User: The target is the bacterial [ribosomal protein bS18]-alanine N-acetyltransferase.

Target sequence: MTPSDVPEVARIETTAFSTPWSEETFNSLLKRSGVELWVAEWGDELAAYAILWKVLDEGELANIAVRCDLRGRGIGSGLLSRMLEVAEDSGVRSLYLEVRESNGLAREMYARRGFHEIGVRKGYYEGPREDARVLKKSLAGA

Starting antibody Fv, numbered sequentially along each chain: VH: QITLKESGPTLVKPTQTLTLTCTVSGFSLLGYAVHWIRQPPGKALEWLGVIYWRGHPVYNAAFMSRLTITKDNSKNQVVLTMNNMDPVDTATYYCARSGVIIMYLDYWGQGTLVTVSS VL: DIQMTQSPSSLSASVGDRVTITCKASQDINDLVAWYQQKPGKAPKLLIYDASTRYTGVPDRFSGSGYGTDFTFTISSLQPEDIATYFCQQYYTNFLTFGQGTKLEIK

Predicted starting complex, target first:
């Protein structure tokens, strides 16, 4: 992710979250250590972004958000594969993420990638209010 | 150095509103969740609620009708507001941080004792 | 809500003794348990997370084990500085709950 990506990332963010981050927030994250900010392109268009937050040997994949009009093309799956590589290369041993309880497609995709459920976050998501399933994958060397 | 520090009044009259501020240093509120926990004298810790990195709060159901948690990322502050205080709310109030997803509490503030009496 | 039932509520032991404290969860919580030490007038300190992993800088005499509903915290050789109250905490849900605590004293 570069500063020129931030406007479109922020647009995708507003469709994905009820309390979206601003462009200023994304710009400040680009300058911080301990966070990985990645984008995926489809053709010449920015299609998706992901945020990996690293704490000790644990990684928290905050979100993989794909533009609504570009979903169903494997973009999210491809970006997830890249984020797994980034996490392993960074020394992360355990990778965590959250997913809406109702998102069966994403949950199946994560299960195929070796994620398993370890917990529940009640009322975590807004618009609509929904529980999150907390998933964990052990990475190489774990 | 990672620190959290609670500040605010130490004495509150019944029915008044308590406002406590947690000031953080050495980490970003954009990457961590902050919790409010209280401990009545001689009793167990009681979780009040959390504010997540994106700013949405989740409250303990027993308190949600009178509890508000907000934050200001630019000021490194998390604010607890608790309405209609009662003597049973006398406790030491802590703020503590966790990861965004995994919620063990690795750093705690020193705590502030709030006494609710007339 | 997930209840954490901690036992014993108080414990008296001699320096060098092995001390064991237990927590029982009201439902299966996998290994999502942390243990804290709280000295009088101080905030809790994290000792153990994920049931058995020692936090950075925590001495080897502190350990934890368990999975599912039954969890154990052990001090292998009690030291004078270990006088404190010890708590378990679950984080299987975001509604965090704590054990009622075990007050540890030296004989």

All structures here are predicted, and every binding outcome is computed from them rather than measured.

How does the first trial, heavy V100K with heavy I102N, fare?

Expert: It is predicted to bind worse than the start. In CDR-H3, heavy Val100 makes a backbone hydrogen bond to target Glu60, and heavy Ile102 rests against target Tyr96. The variant cannot be placed reliably, so its contacts are unknown. Polar side chains may suit this greasy loop poorly, but neither swap can be blamed alone.

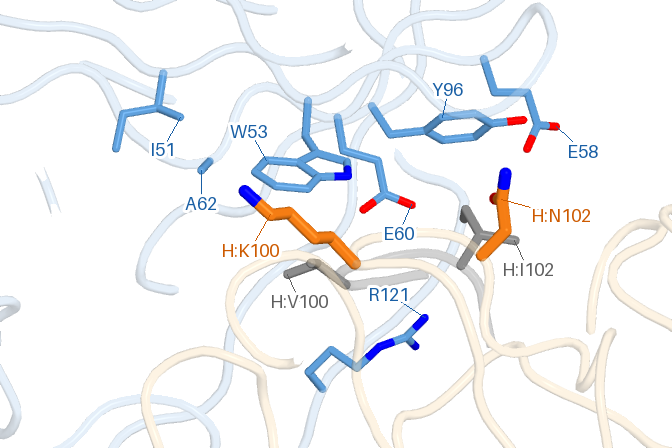
Heavy V100K and I102N are overlaid on the earlier pose near target Trp53, Glu60 and Tyr96, with old side chains gray, new ones orange and target residues blue. Each close-up shows one of several predicted models, with close polar atoms joined by dashes; the text goes by what most predictions agree on, which may be fewer bonds.

User: What about heavy R54V alone?

Expert: It comes out behind in the prediction. Heavy Arg54, in CDR-H2, forms a salt bridge with target Glu13, lies against target Phe17 and Trp21, and has a backbone hydrogen bond with target Thr19. With valine, no dependable binding arrangement emerges. Arginine probably fits because it offers both a positive charge for the acid and a long, flat-tipped surface for the rings.

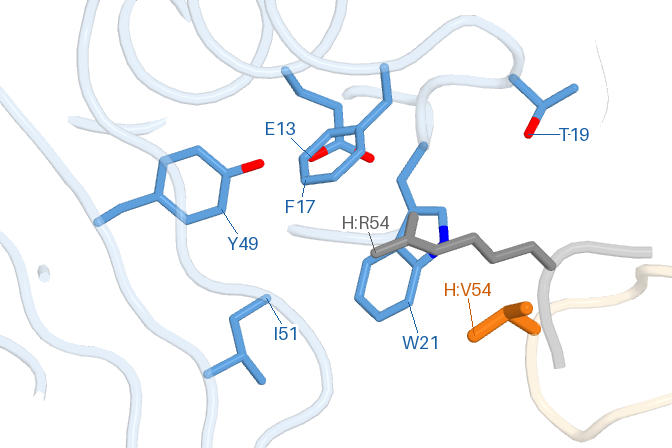
Heavy R54V is shown with target Glu13, Phe17, Thr19 and Trp21.

User: And heavy R54L with light N94M?

Expert: The pair is less likely to bind, by the model, and its position on the target is uncertain. Leucine cannot replace the salt bridge to target Glu13. Light Asn94, in CDR-L3, touches target Arg121 and hydrogen-bonds to the backbone of target Lys122, a role methionine is poorly equipped for. Either loss could contribute.

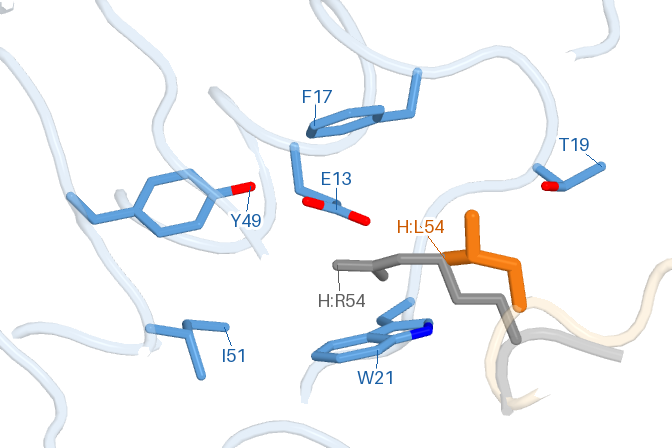
Heavy R54L appears beside target Glu13, Phe17 and Trp21.

User: What happens with heavy R54M and light T93L?

Expert: Binding is predicted to be weaker. Light Thr93, in CDR-L3, only grazes target Val120, whereas heavy Arg54 is closely engaged. There is no trustworthy structure to inspect, but methionine keeps much of arginine's reach without its charge, which hints that length is not enough.

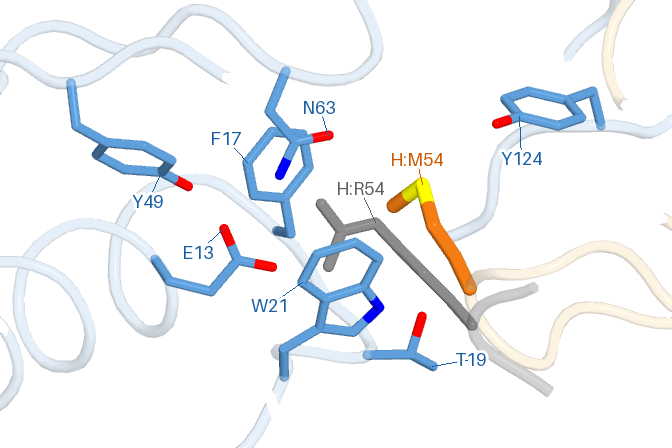
Heavy R54M is drawn among target Glu13, Phe17, Trp21 and Tyr49.

User: How do heavy L30K and light N30L do together?

Expert: The modelled interface deteriorates. Heavy Leu30, in CDR-H1, nestles against Thr25 and Leu29 on a target helix, while light Asn30, in CDR-L1, hydrogen-bonds to the backbone of target Ile118. Putting a charge on a largely nonpolar patch and removing a bonding amide could both hurt, though the variant's placement is too uncertain to tell.

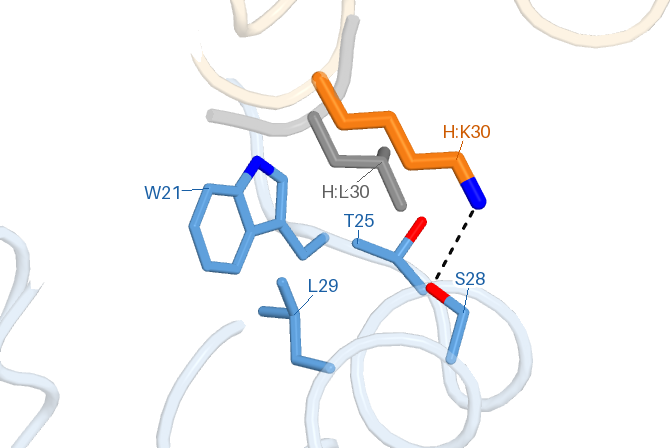
Heavy L30K is shown near target Trp21, Thr25 and Leu29.

User: What does heavy Y104N with light Y49F do?

Expert: This trial is predicted to bind worse, so the start remains the best design so far. Heavy Tyr104, in CDR-H3, hydrogen-bonds to target Glu58, which the framework residue light Tyr49 brushes. The new contacts cannot be read with confidence. Asparagine may be too short to reach the acid, and phenylalanine has no hydroxyl to offer.

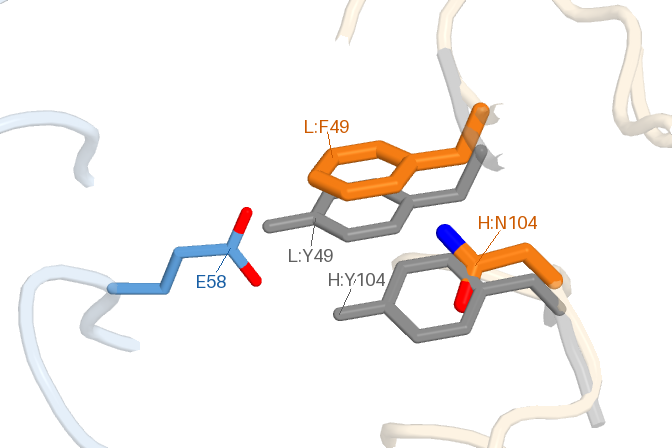
Heavy Y104N and light Y49F appear with target Glu58.

User: What about heavy H56D?

Expert: It comes out ahead in the prediction and is carried forward. Heavy His56, in CDR-H2, barely reaches target Tyr124, and aspartate makes only glancing contact with target Thr19 and Tyr124. Nearby, heavy Trp53 gains a backbone hydrogen bond to target Trp21. The benefit may therefore be indirect, with the smaller residue letting the loop settle differently.

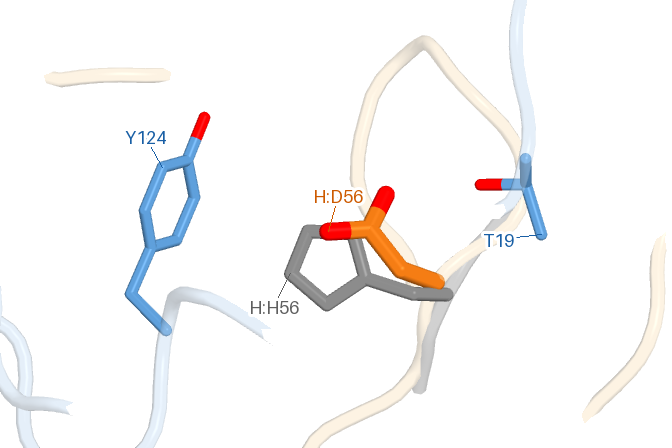
Heavy H56D is shown beside target Thr19 and Tyr124.

User: On that design, how do heavy G31Q and heavy I102L fare?

Expert: They are predicted to bind more weakly than the best design so far. In CDR-H1, heavy Gly31 hardly meets target Trp53, whereas glutamine packs against it and hydrogen-bonds to the backbone of target Gly34. Heavy Leu102 still contacts target Tyr96, but heavy positions 100, 101 and 102 all lose their backbone hydrogen bonds to target Glu60. That loss plausibly outweighs the gains, which include a hydrogen bond from heavy Asp56 to target Thr19.

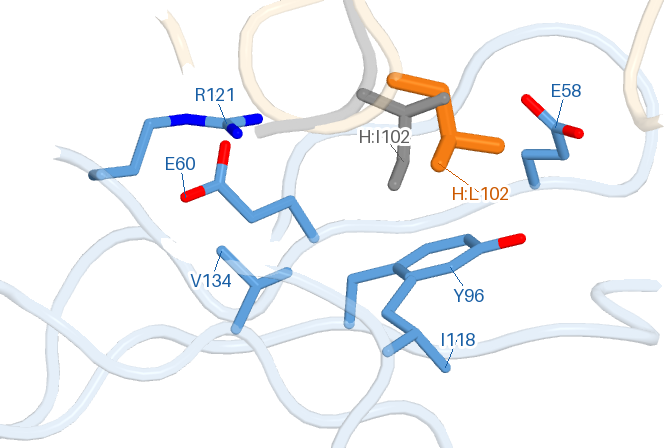
Heavy I102L is drawn with target Glu58, Glu60 and Tyr96.

User: And heavy G31Q with heavy M103L?

Expert: This pair is predicted to bind far better, and both swaps are kept. Heavy Gln31 again lies against target Trp53. In CDR-H3, heavy Leu103 presses on target Arg121, which methionine only skims in the preceding best design. Heavy Val100 gains packing with target Trp53 and heavy Ile102 with target Glu58, although heavy Tyr32 leaves target Val55 and heavy Trp53 loses its bond to target Trp21.

Unlike in the previous trial, the backbone bonds to target Glu60 survive, which may let the added packing pay off. Neither swap is tested alone, so the credit stays with the pair.

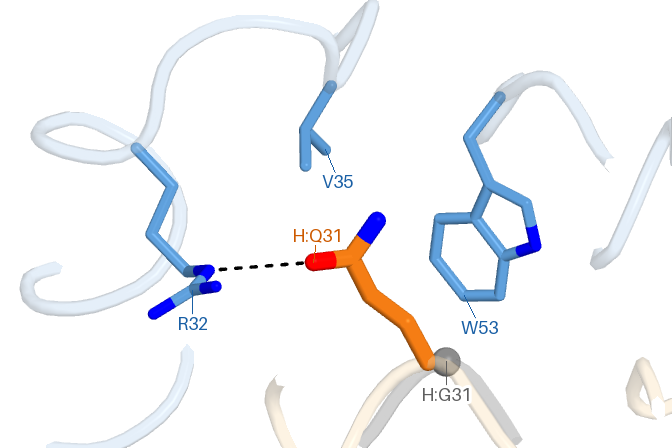
Heavy G31Q appears with target Arg32, Val35 and Trp53.

User: What comes of heavy L30D with heavy R54L?

Expert: The variant falls far behind in the prediction, with no reliable placement. In the best design so far, heavy Leu30 sits against target Trp21, Thr25 and Leu29, where burying aspartate would probably be costly. The other swap again removes the charge that pairs with target Glu13.

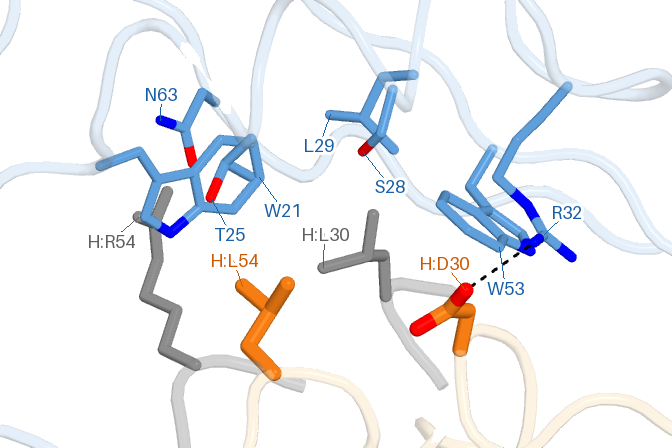
Heavy R54L and L30D are shown with target Trp21, Thr25 and Leu29.

User: What if heavy R54L is paired with heavy G99N?

Expert: By the model, it is far less likely to bind. Heavy Gly99, in CDR-H3, lightly touches target Val55 and Glu60, and asparagine might crowd that spot or alter the loop's shape. The structure is too uncertain to confirm this, and losing heavy Arg54 could account for much of the drop.

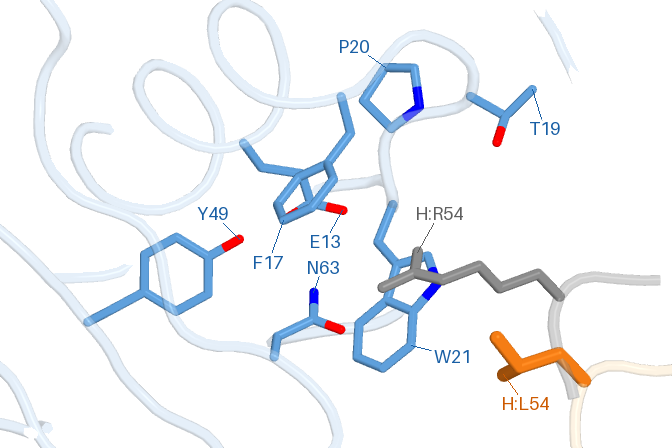
Heavy R54L is drawn near target Glu13, Phe17, Thr19 and Trp21.

User: How about heavy I102R alone?

Expert: The modelled interface deteriorates sharply. Heavy Ile102 fits against target Glu58, Glu60 and Tyr96 and makes a backbone hydrogen bond to that same Glu60. Despite the nearby acids, arginine yields no convincing complex. The site seems to need a particular compact, nonpolar shape more than an opposite charge.

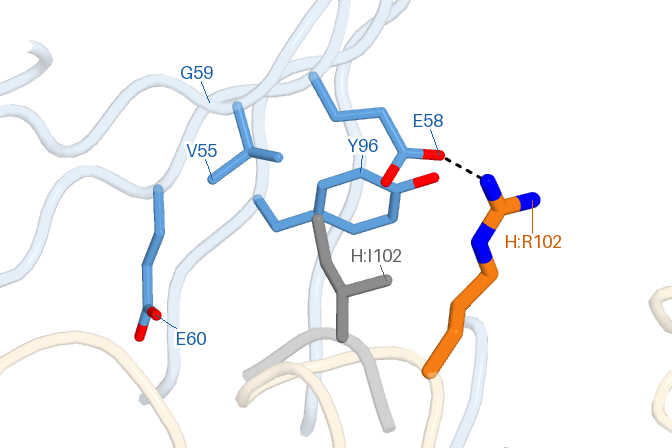
Heavy I102R appears among target Glu58, Glu60 and Tyr96.

User: What do light T53Y and light N94W do?

Expert: They are predicted to bind far more weakly. In CDR-L2, light Tyr53 leans on target Arg93, which threonine scarcely reaches. Light Trp94 keeps contact with target Arg121 and adds target Gly123 and Tyr124, but gives up asparagine's bond to the backbone of target Lys122. Light Tyr92 also loses its backbone bond to target Arg121, and heavy Leu30 parts from target Trp21. Extra aromatic bulk apparently does not make up for these losses.

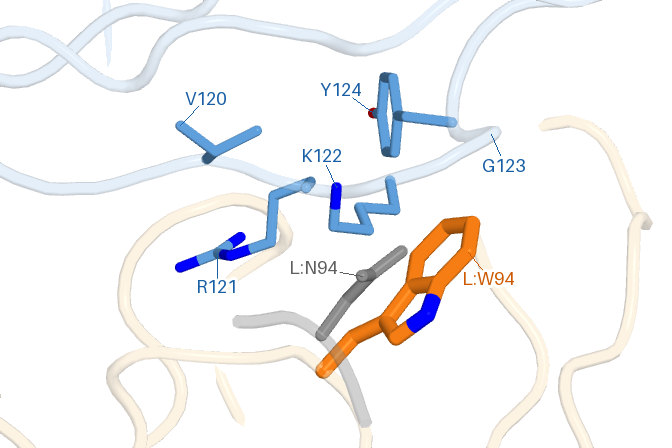
Light N94W is shown along target Arg121, Lys122, Gly123 and Tyr124.

User: And heavy Q31Y with heavy V100R?

Expert: That combination comes out far behind in the prediction. Heavy Tyr31 keeps glutamine's contact with target Trp53 and adds target Val55. Heavy Arg100 retains packing on target Trp53, reaches target Ala62 and forms a salt bridge with target Glu60. However, heavy positions 100 and 101 lose their backbone bonds to that glutamate, and heavy Ile102 slips off target Glu58. A salt bridge seems a poor exchange for the loop's original fit.

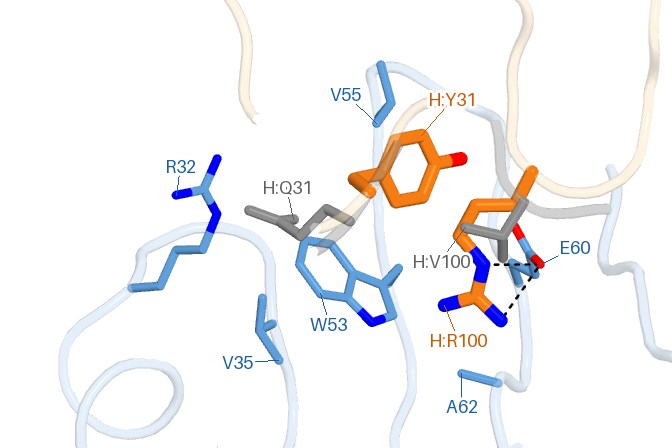
Heavy V100R and Q31Y are drawn with target Trp53, Val55, Glu60 and Ala62.

User: What happens with heavy W53H and light D31G?

Expert: The modelled interface improves, and both swaps join the best design so far. In CDR-H2, heavy Trp53 contacts target Trp21, Trp53 and Ala62, while histidine keeps only target Trp21. In CDR-L1, light Gly31 gives up aspartate's salt bridge to target Lys136, but light Asp50 picks up that lysine, and heavy Asp56 now packs against target Thr19. Smaller residues may let their neighbours fit better, though the contacts do not clearly explain the gain.

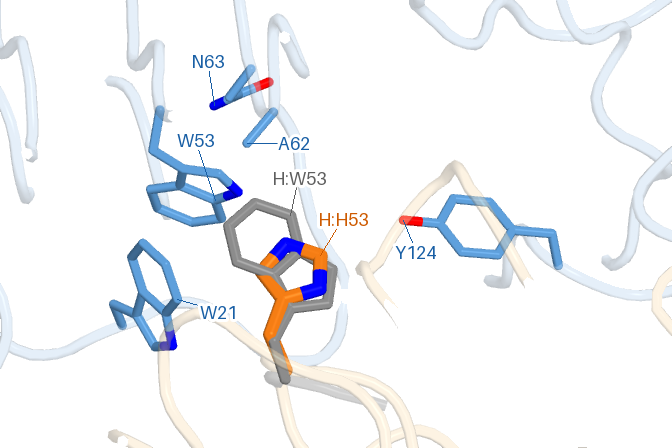
Heavy W53H appears with target Trp21, Trp53 and Ala62.

User: How do heavy S28T and heavy V100I fare?

Expert: Predicted binding is essentially unchanged, so neither is kept. In CDR-H1, heavy Thr28 packs against target Arg32, which serine only brushes. Heavy Ile100 preserves valine's contact with target Trp53 and backbone bond to target Glu60, and adds target Ala62. These gains may be cancelled as heavy Gln31 loses its contacts with target Arg32 and Val35, and light Asp50 its salt bridge to target Arg93.

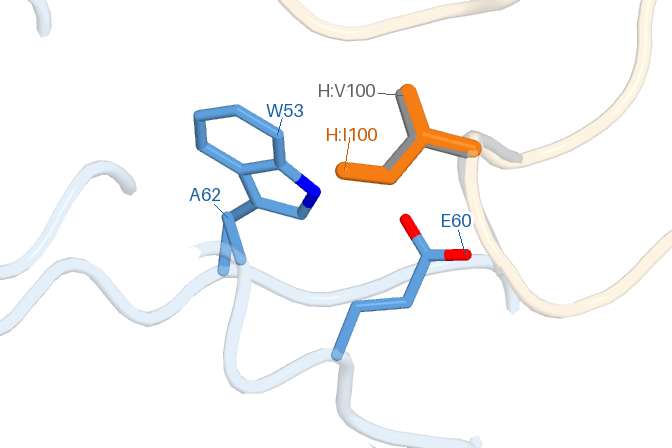
Heavy V100I is shown beside target Trp53, Glu60 and Ala62.

User: Which design is best overall?

Expert: It carries heavy G31Q, W53H, H56D and M103L with light D31G. It is predicted to bind far better than the start, with a confidently modelled interface.

Its sequence: VH: QITLKESGPTLVKPTQTLTLTCTVSGFSLLQYAVHWIRQPPGKALEWLGVIYHRGDPVYNAAFMSRLTITKDNSKNQVVLTMNNMDPVDTATYYCARSGVIILYLDYWGQGTLVTVSS VL: DIQMTQSPSSLSASVGDRVTITCKASQDINGLVAWYQQKPGKAPKLLIYDASTRYTGVPDRFSGSGYGTDFTFTISSLQPEDIATYFCQQYYTNFLTFGQGTKLEIK

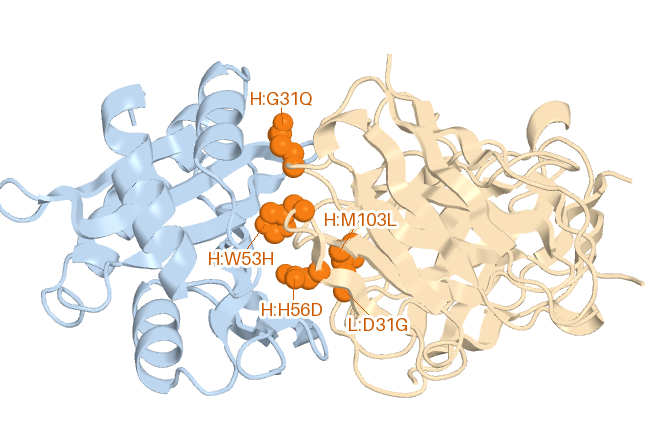
The whole final complex shows the target in pale blue and the binder in pale orange, with side chains that differ from the start as orange spheres.

User: What does this target want from a binder?

Expert: The predictions favor aliphatic side chains at heavy positions 100 to 103, lying against the target's strands with the backbone bonds to target Glu60 intact. That means valine or isoleucine at 100, isoleucine at 101 and 102, and leucine at 103 in the best design. Beside them, heavy Tyr104 bonds to target Glu58.

They also favor heavy Arg54 between target Glu13, Phe17 and Trp21, nonpolar heavy Leu30 on the helix, and aspartate at heavy 56. Heavy Gln31 with Leu103, and heavy His53 with light Gly31, are supported only as pairs. Light Asn30, Tyr92 and Asn94 supply hydrogen bonds along the target backbone from Ile118 to Lys122.

The predictions argue against a hydrophobic replacement for heavy Arg54 and against arginine at heavy 102. With less certainty, because the swaps come paired, they also disfavor charges at heavy 30 or 100 and nonpolar replacements for light Asn30 or Asn94. Added contacts tend not to help when they cost the backbone bonds to target Glu60.